Biochemist: The target is a bacterial BRCT domain-containing protein, with this sequence: MKDSYLVSDIFDNLSFVFTGSLEKLKRNDAKNIVELNGGRVSSSVSKNTSFLVAGSSAGSKLKKAQELGVKVITEFDFLKMIENE

The starting antibody Fv, numbered sequentially along each chain, is: VH: DVQLVESGGGLVQPGGSRKLSCAASGFTFDDHAMHWVRQAPEMGLEWVAYISGSGSYTYYGDTVKGRFTISRDNPKNTLFLQMTSLRSEDTAMYYCARLDYTPTTLIIAFAYWGQGTSVTVSS VL: NIMLTQSPSSLAVSAGERVTMSCKSTQSLLYSYNNKNLLAWYQQKPGQSPKLLIYWASTRDSGVPDRFTGSGSGTDFTLTINSVQPEDLAVYYCHQKLRLSTFGGGTKLEIK

The two are predicted to dock like this:
Amino acid sequence: MKDSYLVSDIFDNLSFVFTGSLEKLKRNDAKNIVELNGGRVSSSVSKNTSFLVAGSSAGSKLKKAQELGVKVITEFDFLKMIENE
Amino acid sequence: DVQLVESGGGLVQPGGSRKLSCAASGFTFDDHAMHWVRQAPEMGLEWVAYISGSGSYTYYGDTVKGRFTISRDNPKNTLFLQMTSLRSEDTAMYYCARLDYTPTTLIIAFAYWGQGTSVTVSS
Amino acid sequence: NIMLTQSPSSLAVSAGERVTMSCKSTQSLLYSYNNKNLLAWYQQKPGQSPKLLIYWASTRDSGVPDRFTGSGSGTDFTLTINSVQPEDLAVYYCHQKLRLSTFGGGTKLEIK
Repeated sequence: MKDSYLVSDIFDNLSFVFTGSLEKLKRNDAKNIVELNGGRVSSSVSKNTSFLVAGSSAGSKLKKAQELGVKVITEFDFLKMIENE
Repeated sequence: DVQLVESGGGLVQPGGSRKLSCAASGFTFDDHAMHWVRQAPEMGLEWVAYISGSGSYTYYGDTVKGRFTISRDNPKNTLFLQMTSLRSEDTAMYYCARLDYTPTTLIIAFAYWGQGTSVTVSS
Repeated sequence: NIMLTQSPSSLAVSAGERVTMSCKSTQSLLYSYNNKNLLAWYQQKPGQSPKLLIYWASTRDSGVPDRFTGSGSGTDFTLTINSVQPEDLAVYYCHQKLRLSTFGGGTKLEIK
């Protein structure tokens, strides 16, 4: 699993919020991948959030991200950020 | 204005130890990973070490792994490099460096460098 | 680790001439997320710290003269200086950040 994903500092200075259900990654594994690449994961959206990763059944966090102008991406987009080809 | 100032270099004997410091200002220090990069006399650049913004993750170049320890004191906006078991090939100018970055563009390059601090390992 | 090989190691030209230098990596530097090559070029003038010139293989950093052009993709990259100026005397380094950072060995440019 680690051999399939980047281990670097590409998420330096980035914060992520995950919401809803992910199809490929377990939530805790997604968190670990962010942290291994220099990023942070938080439970709530703020103006300092870099990305909201929205899975299925995303709720109030998605609305708050839209209100604050936080970039919303899918799990597919997130996987493209971390895949080691 | 982003400013990085290294200190703590000097002459040290082989096998000795030295701790370098980098004072950071002009940005929110704990939001940023930090790096050490070195340059031996008349040689190229060599990446040495990385530490995440929180300090939870560190990575080292193969030539220094096991001998150098990167750390940070976020309340004091200071980055450190603890060097031990120093060898003549560790003689270099040591720079602290920070990436430039925007969330929408992911500009991943060292835009900010200190002036460097010189370490000479000589008997 | 991804290794970068720069060539030539040094060259000397007259002001006004065009120069080209190469950086080759052992692995593709293409980043899947944004389809950019995570390859940067730095200029280091004598006695100075490195200065970022080019990122994403071909994008000039703010304030960099347009005589500096980066090109290439995947594993093969080129820095070109159209009409070299006396102040371009420096060593030029390529750098990848797709994985943990590595630098090329440098190309020293001298102005005769």

Structural biologist: All the structures and binding effects we discuss are computed predictions, not experimental findings.

Biochemist: The first step pairs heavy-chain Pro103Met with light-chain Ser32Trp. Would dropping it mean missing a better binder?

Structural biologist: No, predicted binding declines. Pro103 in CDR-H3 only grazes the target's Leu14 and Phe51, and Ser32 in CDR-L1 its Lys80 and Glu85. The variant has no reliable placement. Added bulk or a loosened loop could be responsible, but I can't separate the replacements.

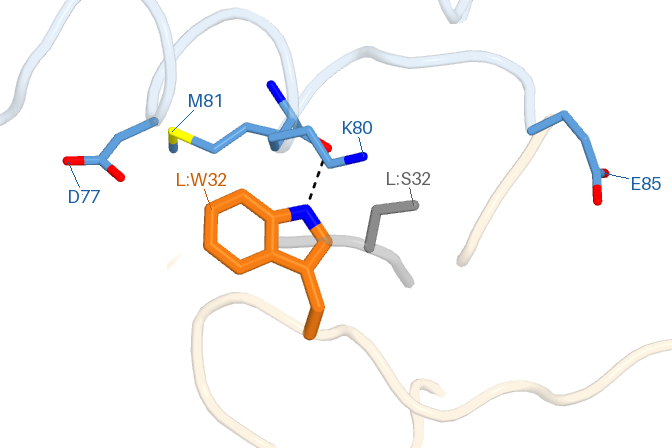
Light-chain Ser32Trp near target Asp77, Lys80, Met81 and Glu85, with the old side chain gray, the new one orange and target residues blue. The close-ups each come from a single predicted structure, whose polar contacts are dashed; the description keeps to bonds found in a majority of the models.

Biochemist: Should I worry that heavy-chain Ser56Lys with Thr104Asp might wreck binding?

Structural biologist: No, the pair should enhance it, and becomes the parent sequence. Ser56 in CDR-H2 has no lasting contact, whereas lysine reaches Glu35 on a target helix and forms a salt bridge. Position 104 in CDR-H3 holds no steady contact either way. The bridge is the likelier cause, though it isn't tested alone.

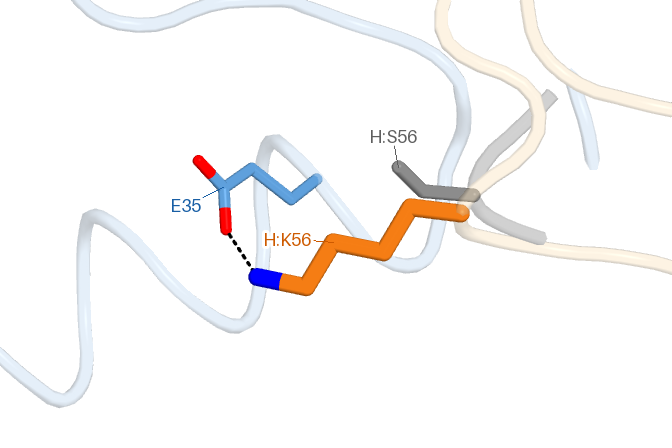
Heavy-chain Ser56Lys beside target Glu35.

Biochemist: Could heavy-chain Asp31Gly with light-chain Arg99Asp give a tighter hold?

Structural biologist: No, the predicted hold is far looser. Asp31 in CDR-H1 forms a salt bridge with the target's Arg40, while Arg99 in CDR-L3 lies against its Leu6 and hydrogen-bonds to Asn84. Removing one charge and reversing the other leaves no credible complex, and either could be the cause.

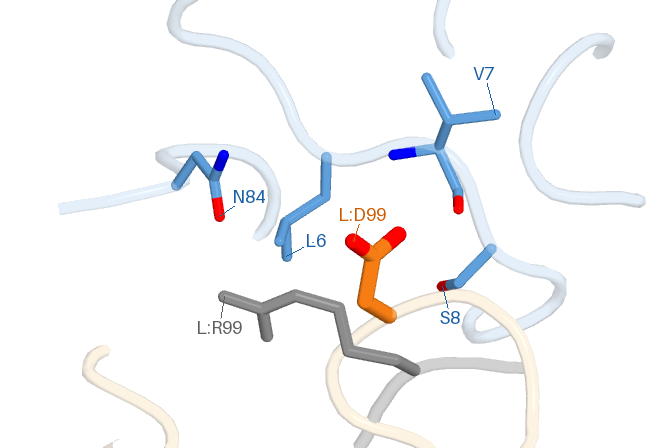
Light-chain Arg99Asp with target Leu6, Val7, Ser8 and Asn84.

Biochemist: Up, down or flat for heavy-chain Ala33Arg?

Structural biologist: Sharply down, by prediction. Ala33 in CDR-H1 sits against the target's Asp12 and hydrogen-bonds to it through its backbone. Arginine might seem a natural partner for aspartate, but the variant can't be placed with confidence. I infer there is too little room for it.

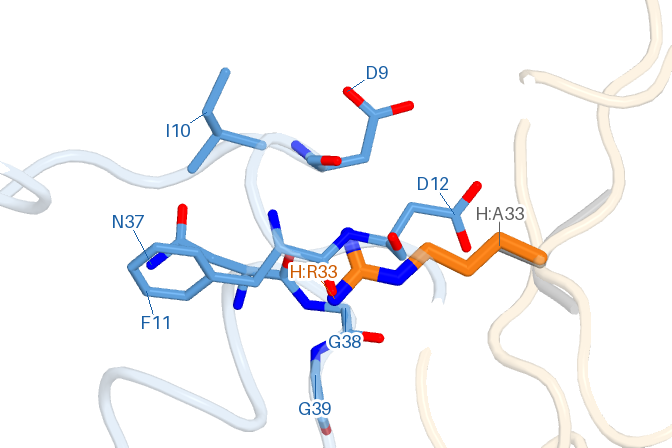
Heavy-chain Ala33Arg laid onto the parent's pose, near target Asp9 to Asp12 and Asn37 to Gly39.

Biochemist: Does light-chain Lys97Trp weaken or strengthen binding?

Structural biologist: It is predicted to weaken it greatly. Lys97 in CDR-L3 makes a salt bridge with the target's Asp9. Tryptophan brings bulk without the charge, and no dependable binding mode emerges, suggesting that Asp9 needs its positive partner.

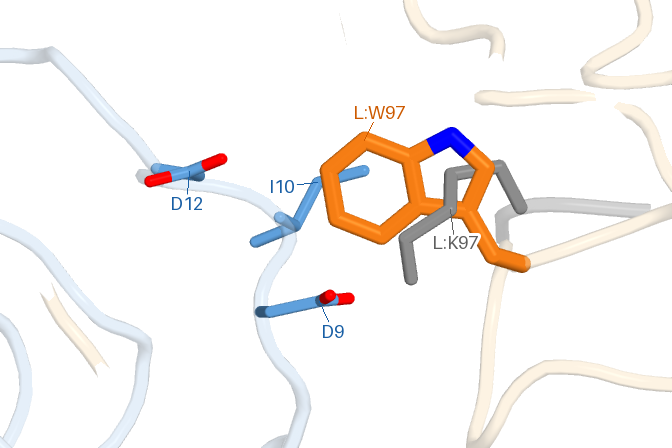
Light-chain Lys97Trp laid onto the parent's pose, with target Asp9, Ile10 and Asp12.

Biochemist: Which way does binding move with heavy-chain Tyr57Phe and Tyr101Phe?

Structural biologist: Neither way appreciably, in the prediction, so the parent sequence stays. In CDR-H2, Phe57 rests against the target's Glu35 and Leu36 just as tyrosine does. In CDR-H3, Phe101 keeps touching Asp12 and Asn13 but gives up the tyrosine's hydrogen bonds to Asp12. Both hydroxyls seem dispensable.

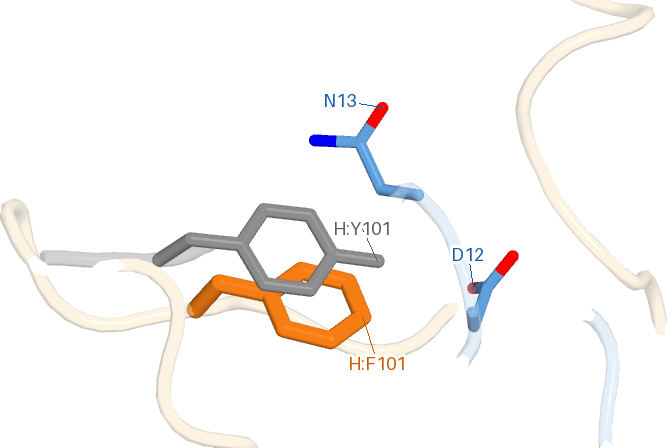
Heavy-chain Tyr101Phe beside target Asp12 and Asn13.

Biochemist: Would I miss a better binder by skipping heavy-chain Asp31Trp with His32Asn?

Structural biologist: No, it is expected to bind about the same, and we keep the parent. Trp31 exchanges the salt bridge to the target's Arg40 for contact with Asn48. Next door in CDR-H1, His32 leans on the target's Asn13, whereas asparagine just brushes Asp12 and Asn13. Heavy-chain Tyr101 also loses some grip on Asp12. The new packing may compensate, so the bridge doesn't look indispensable.

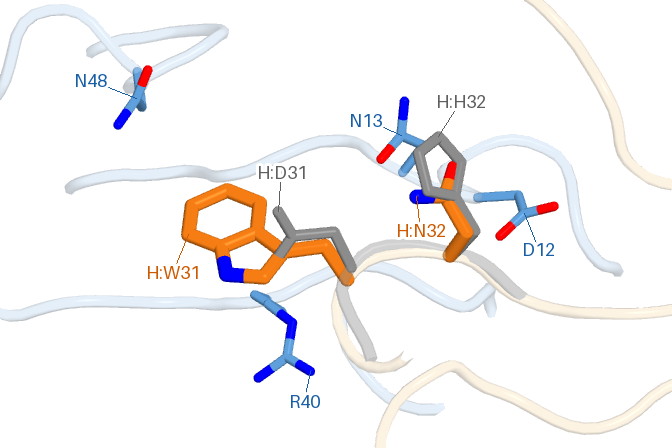
Heavy-chain Asp31Trp and His32Asn with target Asp12, Asn13, Arg40 and Asn48.

Biochemist: Is light-chain Leu98Asp cause for concern?

Structural biologist: Yes, binding is predicted to worsen severely. Leu98 in CDR-L3 only skims the target's Ser8 and Ile10, yet the aspartate variant finds no convincing fit. Such light contacts don't explain that. Perhaps leucine supports the loop, or a negative charge is unwelcome near this acidic stretch of the target.

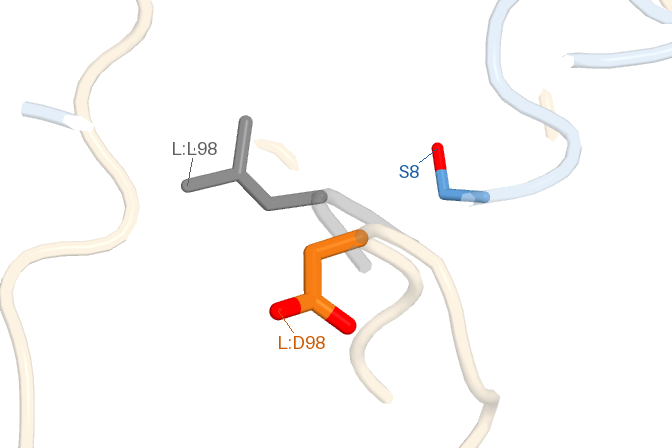
Light-chain Leu98Asp laid onto the parent's pose, near target Ser8.

Biochemist: Might heavy-chain Asp31Thr with light-chain Arg99Gln tighten the hold?

Structural biologist: No, the modelled hold is much looser. The bridge to the target's Arg40 and the arginine contacts with Leu6 and Asn84 are given up again, and the placement becomes uncertain even without a charge reversal. Since another variant tolerates losing Asp31, I suspect light-chain Arg99 matters more, but it is never replaced alone.

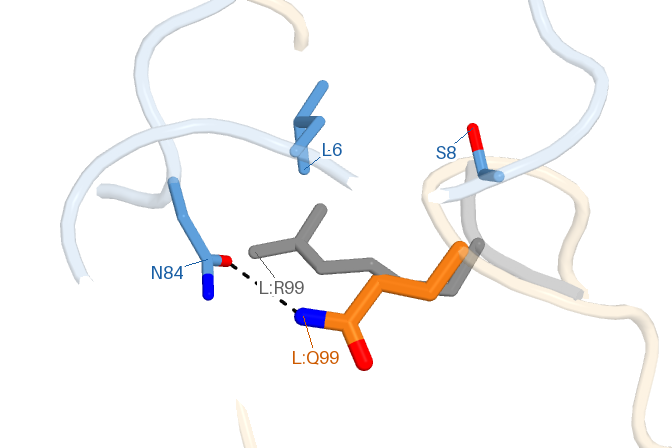
Light-chain Arg99Gln with target Leu6, Ser8 and Asn84.

Biochemist: Is heavy-chain Ile107Leu with light-chain Leu100Asn up, down or flat?

Structural biologist: Down, in the model. At position 107 in CDR-H3, either side chain meets the target's Ile10. In CDR-L3, Leu100 nestles against its Ser8, while asparagine hardly reaches Val7 and Ser8. That thinner nonpolar contact may account for the loss, though the change in branching at 107 could contribute.

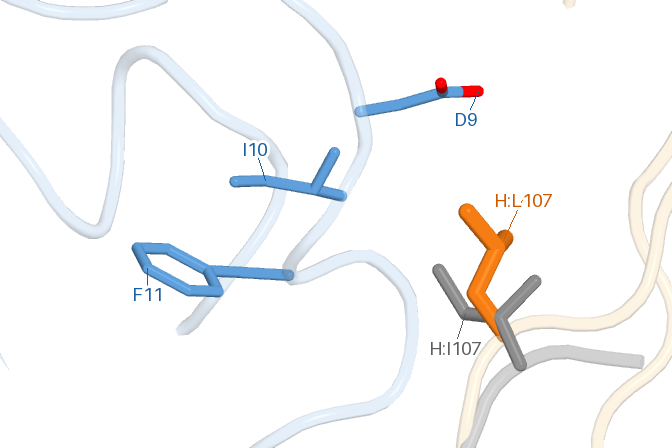
Heavy-chain Ile107Leu with target Asp9, Ile10 and Phe11.

Biochemist: Does light-chain Leu38Gly strengthen binding or weaken it?

Structural biologist: It weakens predicted binding drastically, leaving no trustworthy arrangement of the complex. Leu38 in CDR-L1 has no persistent target contact, so the contacts offer no explanation. It may brace the neighboring loops, which glycine, lacking a side chain, could not do.

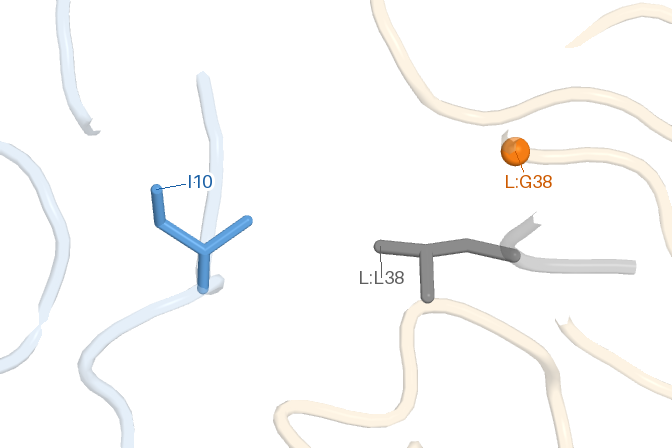
Light-chain Leu38Gly near target Ile10.

Biochemist: What direction does heavy-chain Gly53Trp take?

Structural biologist: Upward: predicted binding improves, and this becomes the parent sequence. Gly53 in CDR-H2 makes no stable contact. Tryptophan lies against the target's Gly38 and Arg40 and hydrogen-bonds to the backbone of Gly39. Those glycines leave the main chain accessible, which probably suits a broad ring carrying a hydrogen-bond donor.

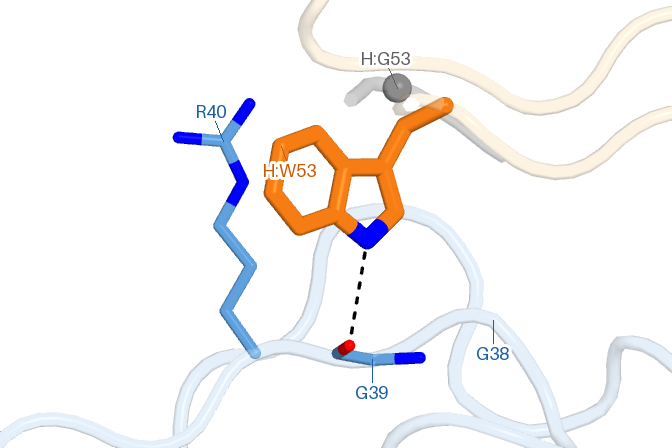
Heavy-chain Gly53Trp with target Gly38, Gly39 and Arg40.

Biochemist: If I set aside heavy-chain Tyr57Lys with Pro103Arg, do I lose a better binder?

Structural biologist: No, computed binding is about the same, so the parent stands. Lys57 retains the target's Leu36 but lets go of Glu35, and position 103 has no steady contact before or after. Heavy-chain Lys56 loses its salt bridge and Trp53 its hydrogen bond, while heavy-chain Tyr101 gains a bond to the target's Asp12 and light-chain Leu100 gains contact with Ser8. These shifts may roughly cancel.

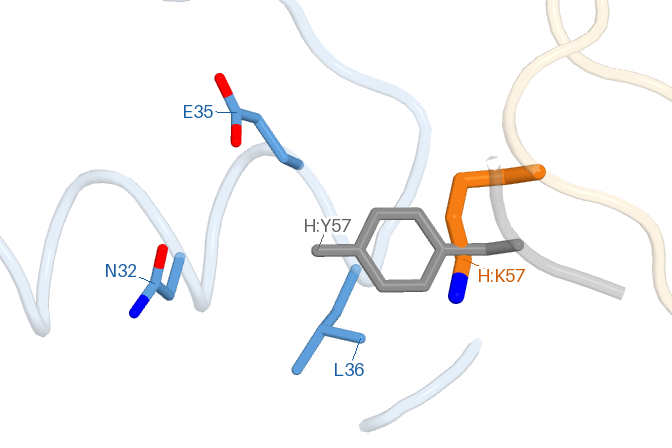
Heavy-chain Tyr57Lys with target Asn32, Glu35 and Leu36.

Biochemist: Should heavy-chain His35Glu worry me?

Structural biologist: Yes, predicted binding is far worse. His35 in CDR-H1 hydrogen-bonds to the target's Asp9, and with glutamate there is no well-defined docking. It would put one carboxylate beside another, probably turning attraction into repulsion.

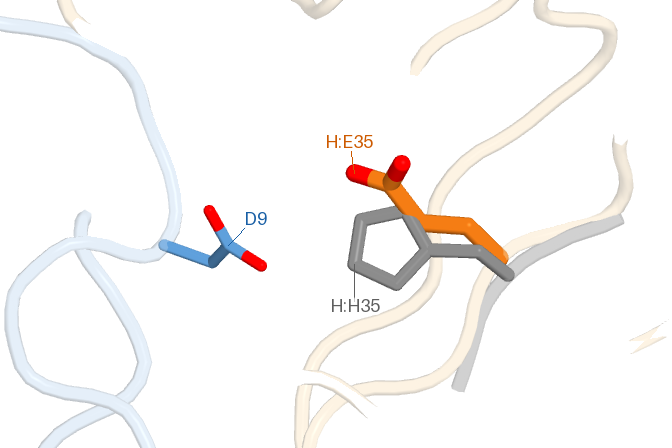
Heavy-chain His35Glu laid onto the parent's pose, beside target Asp9.

Biochemist: Could heavy-chain Tyr101Asn give the antibody a firmer grip?

Structural biologist: Yes, a much firmer one is predicted, and it is carried forward as the parent sequence. Here Tyr101 lies against the target's Asn13 and Leu14. Asparagine hydrogen-bonds to the backbone of Ile10 and Asp12, and its own backbone bonds to Asn13. Light-chain Tyr33 also gains a main-chain bond with the target's Lys80, although heavy-chain Leu99 loses touch with Asp9. A short amide seems to fit this target loop better than either aromatic ring.

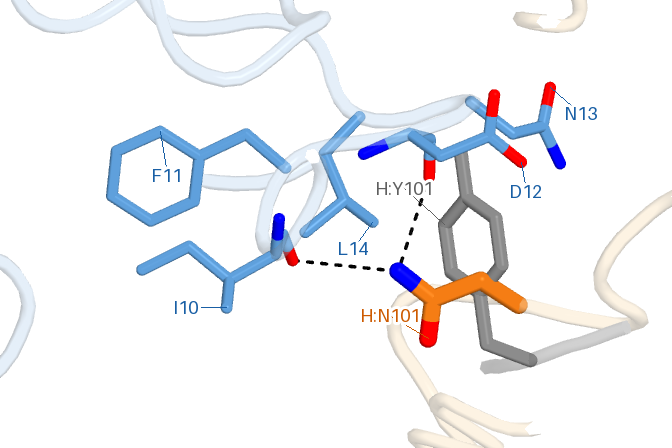
Heavy-chain Tyr101Asn with target Ile10, Phe11, Asp12, Asn13 and Leu14.

Biochemist: And heavy-chain Ser52Thr: up, down or flat?

Structural biologist: Predicted flat, so it isn't adopted. Ser52 in CDR-H2 has no consistent contact, while threonine touches the target's Gly38, and heavy-chain Tyr50 picks up Ser8. However, heavy-chain Asn101 loses its bond to the target's Ile10, light-chain Tyr33 its bond to Lys80, and light-chain Tyr31 its contact with Leu6. It looks like an even trade.

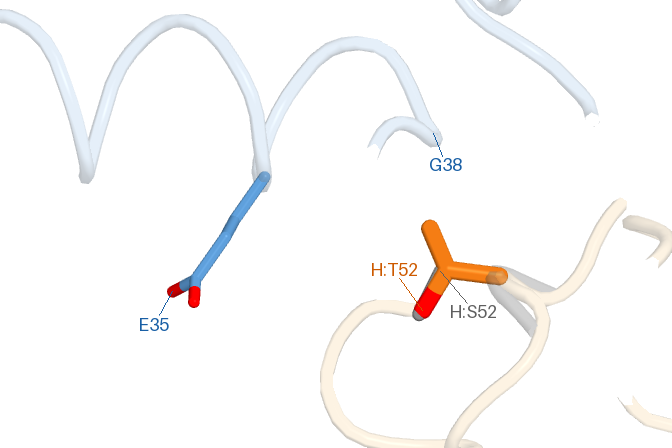
Heavy-chain Ser52Thr with target Glu35 and Gly38.

Biochemist: Does heavy-chain Asp31Tyr with Leu99Phe weaken or strengthen binding?

Structural biologist: The model says it weakens it. Tyr31 rests on the target's Arg40 in place of the salt bridge. In CDR-H3, Leu99 touches the target's Asp12, and phenylalanine reaches Asp9 too. Light-chain Leu30 and Ser32 gain hydrogen bonds around the target's Lys80 and Asn84, while light-chain Tyr33 loses its own. Added contacts needn't help: the ring may crowd the aspartates, or the lost charge may matter here.

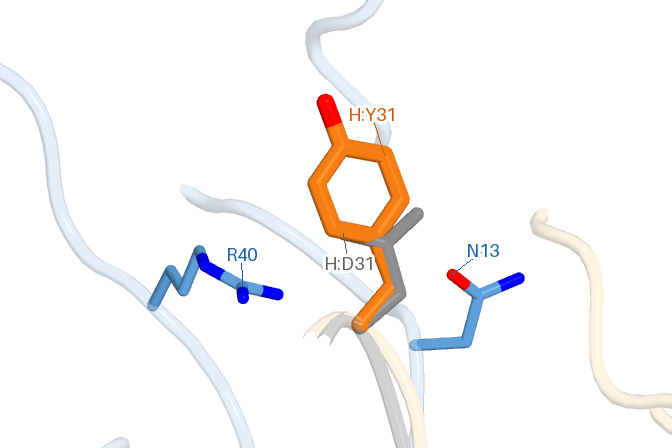
Heavy-chain Asp31Tyr with target Asn13 and Arg40.

Biochemist: In which direction does heavy-chain Ile108Pro shift binding?

Structural biologist: Downward: predicted binding deteriorates. Ile108 in CDR-H3 makes a hydrophobic contact with the target's Ile10, which proline scarcely reaches. Other contacts rearrange: heavy-chain Leu106 meets Ile10, and Pro103 trades packing against the target's Leu14 and Ser50 for a backbone bond to Ser50. Proline probably reshapes the loop as well as shortening its reach.

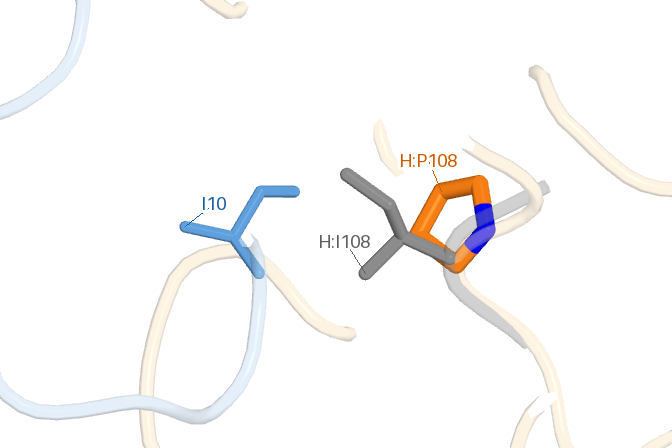
Heavy-chain Ile108Pro beside target Ile10.

Biochemist: Which design comes out best overall?

Structural biologist: The one carrying heavy-chain Gly53Trp, Ser56Lys, Tyr101Asn and Thr104Asp. It has a confidently modelled interface and is predicted to bind far better than the starting antibody. Its sequence is: VH: DVQLVESGGGLVQPGGSRKLSCAASGFTFDDHAMHWVRQAPEMGLEWVAYISWSGKYTYYGDTVKGRFTISRDNPKNTLFLQMTSLRSEDTAMYYCARLDNTPDTLIIAFAYWGQGTSVTVSS VL: NIMLTQSPSSLAVSAGERVTMSCKSTQSLLYSYNNKNLLAWYQQKPGQSPKLLIYWASTRDSGVPDRFTGSGSGTDFTLTINSVQPEDLAVYYCHQKLRLSTFGGGTKLEIK

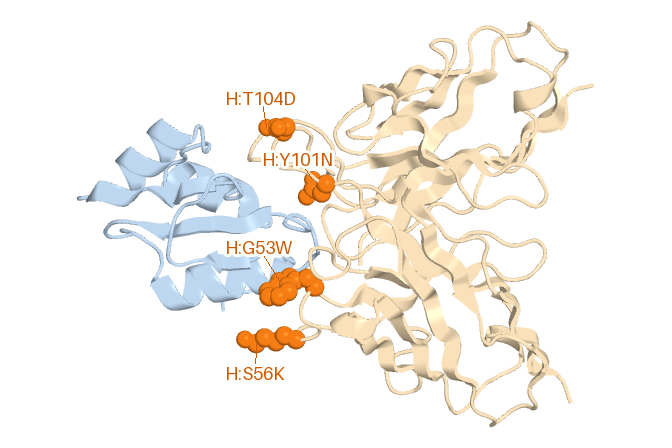
The whole final complex, with the target pale blue, the antibody pale orange and side chains that differ from the start as orange spheres.

Biochemist: So what does this target want from a binder?

Structural biologist: The predictions favor close complementarity to its loop from Leu6 to Asn13. The target's Asp9 wants a positive charge at light-chain 97 and a hydrogen-bond donor such as histidine at heavy-chain 35. Asp12 suits a small residue at heavy-chain 33, the loop's backbone a short amide at heavy-chain 101, and Ile10 a branched hydrophobic side chain at heavy-chain 108.

Around that center, they favor tryptophan at heavy-chain 53 against the target's Gly38 to Arg40 and, less certainly, lysine at heavy-chain 56 facing Glu35. Light-chain Tyr31 and Tyr33 cover the target's helix around Lys80 and Met81, though neither is varied. Light-chain Leu38 and Leu98 are worth preserving, as probably are light-chain Arg99 and Leu100. Heavy-chain 57 is more forgiving, and the evidence on heavy-chain Asp31 is mixed.

The predictions argue against acidic replacements near the target's Asp9, bulk at heavy-chain 33 or light-chain 97, and glycine or proline in place of the hydrophobic residues at light-chain 38 and heavy-chain 108.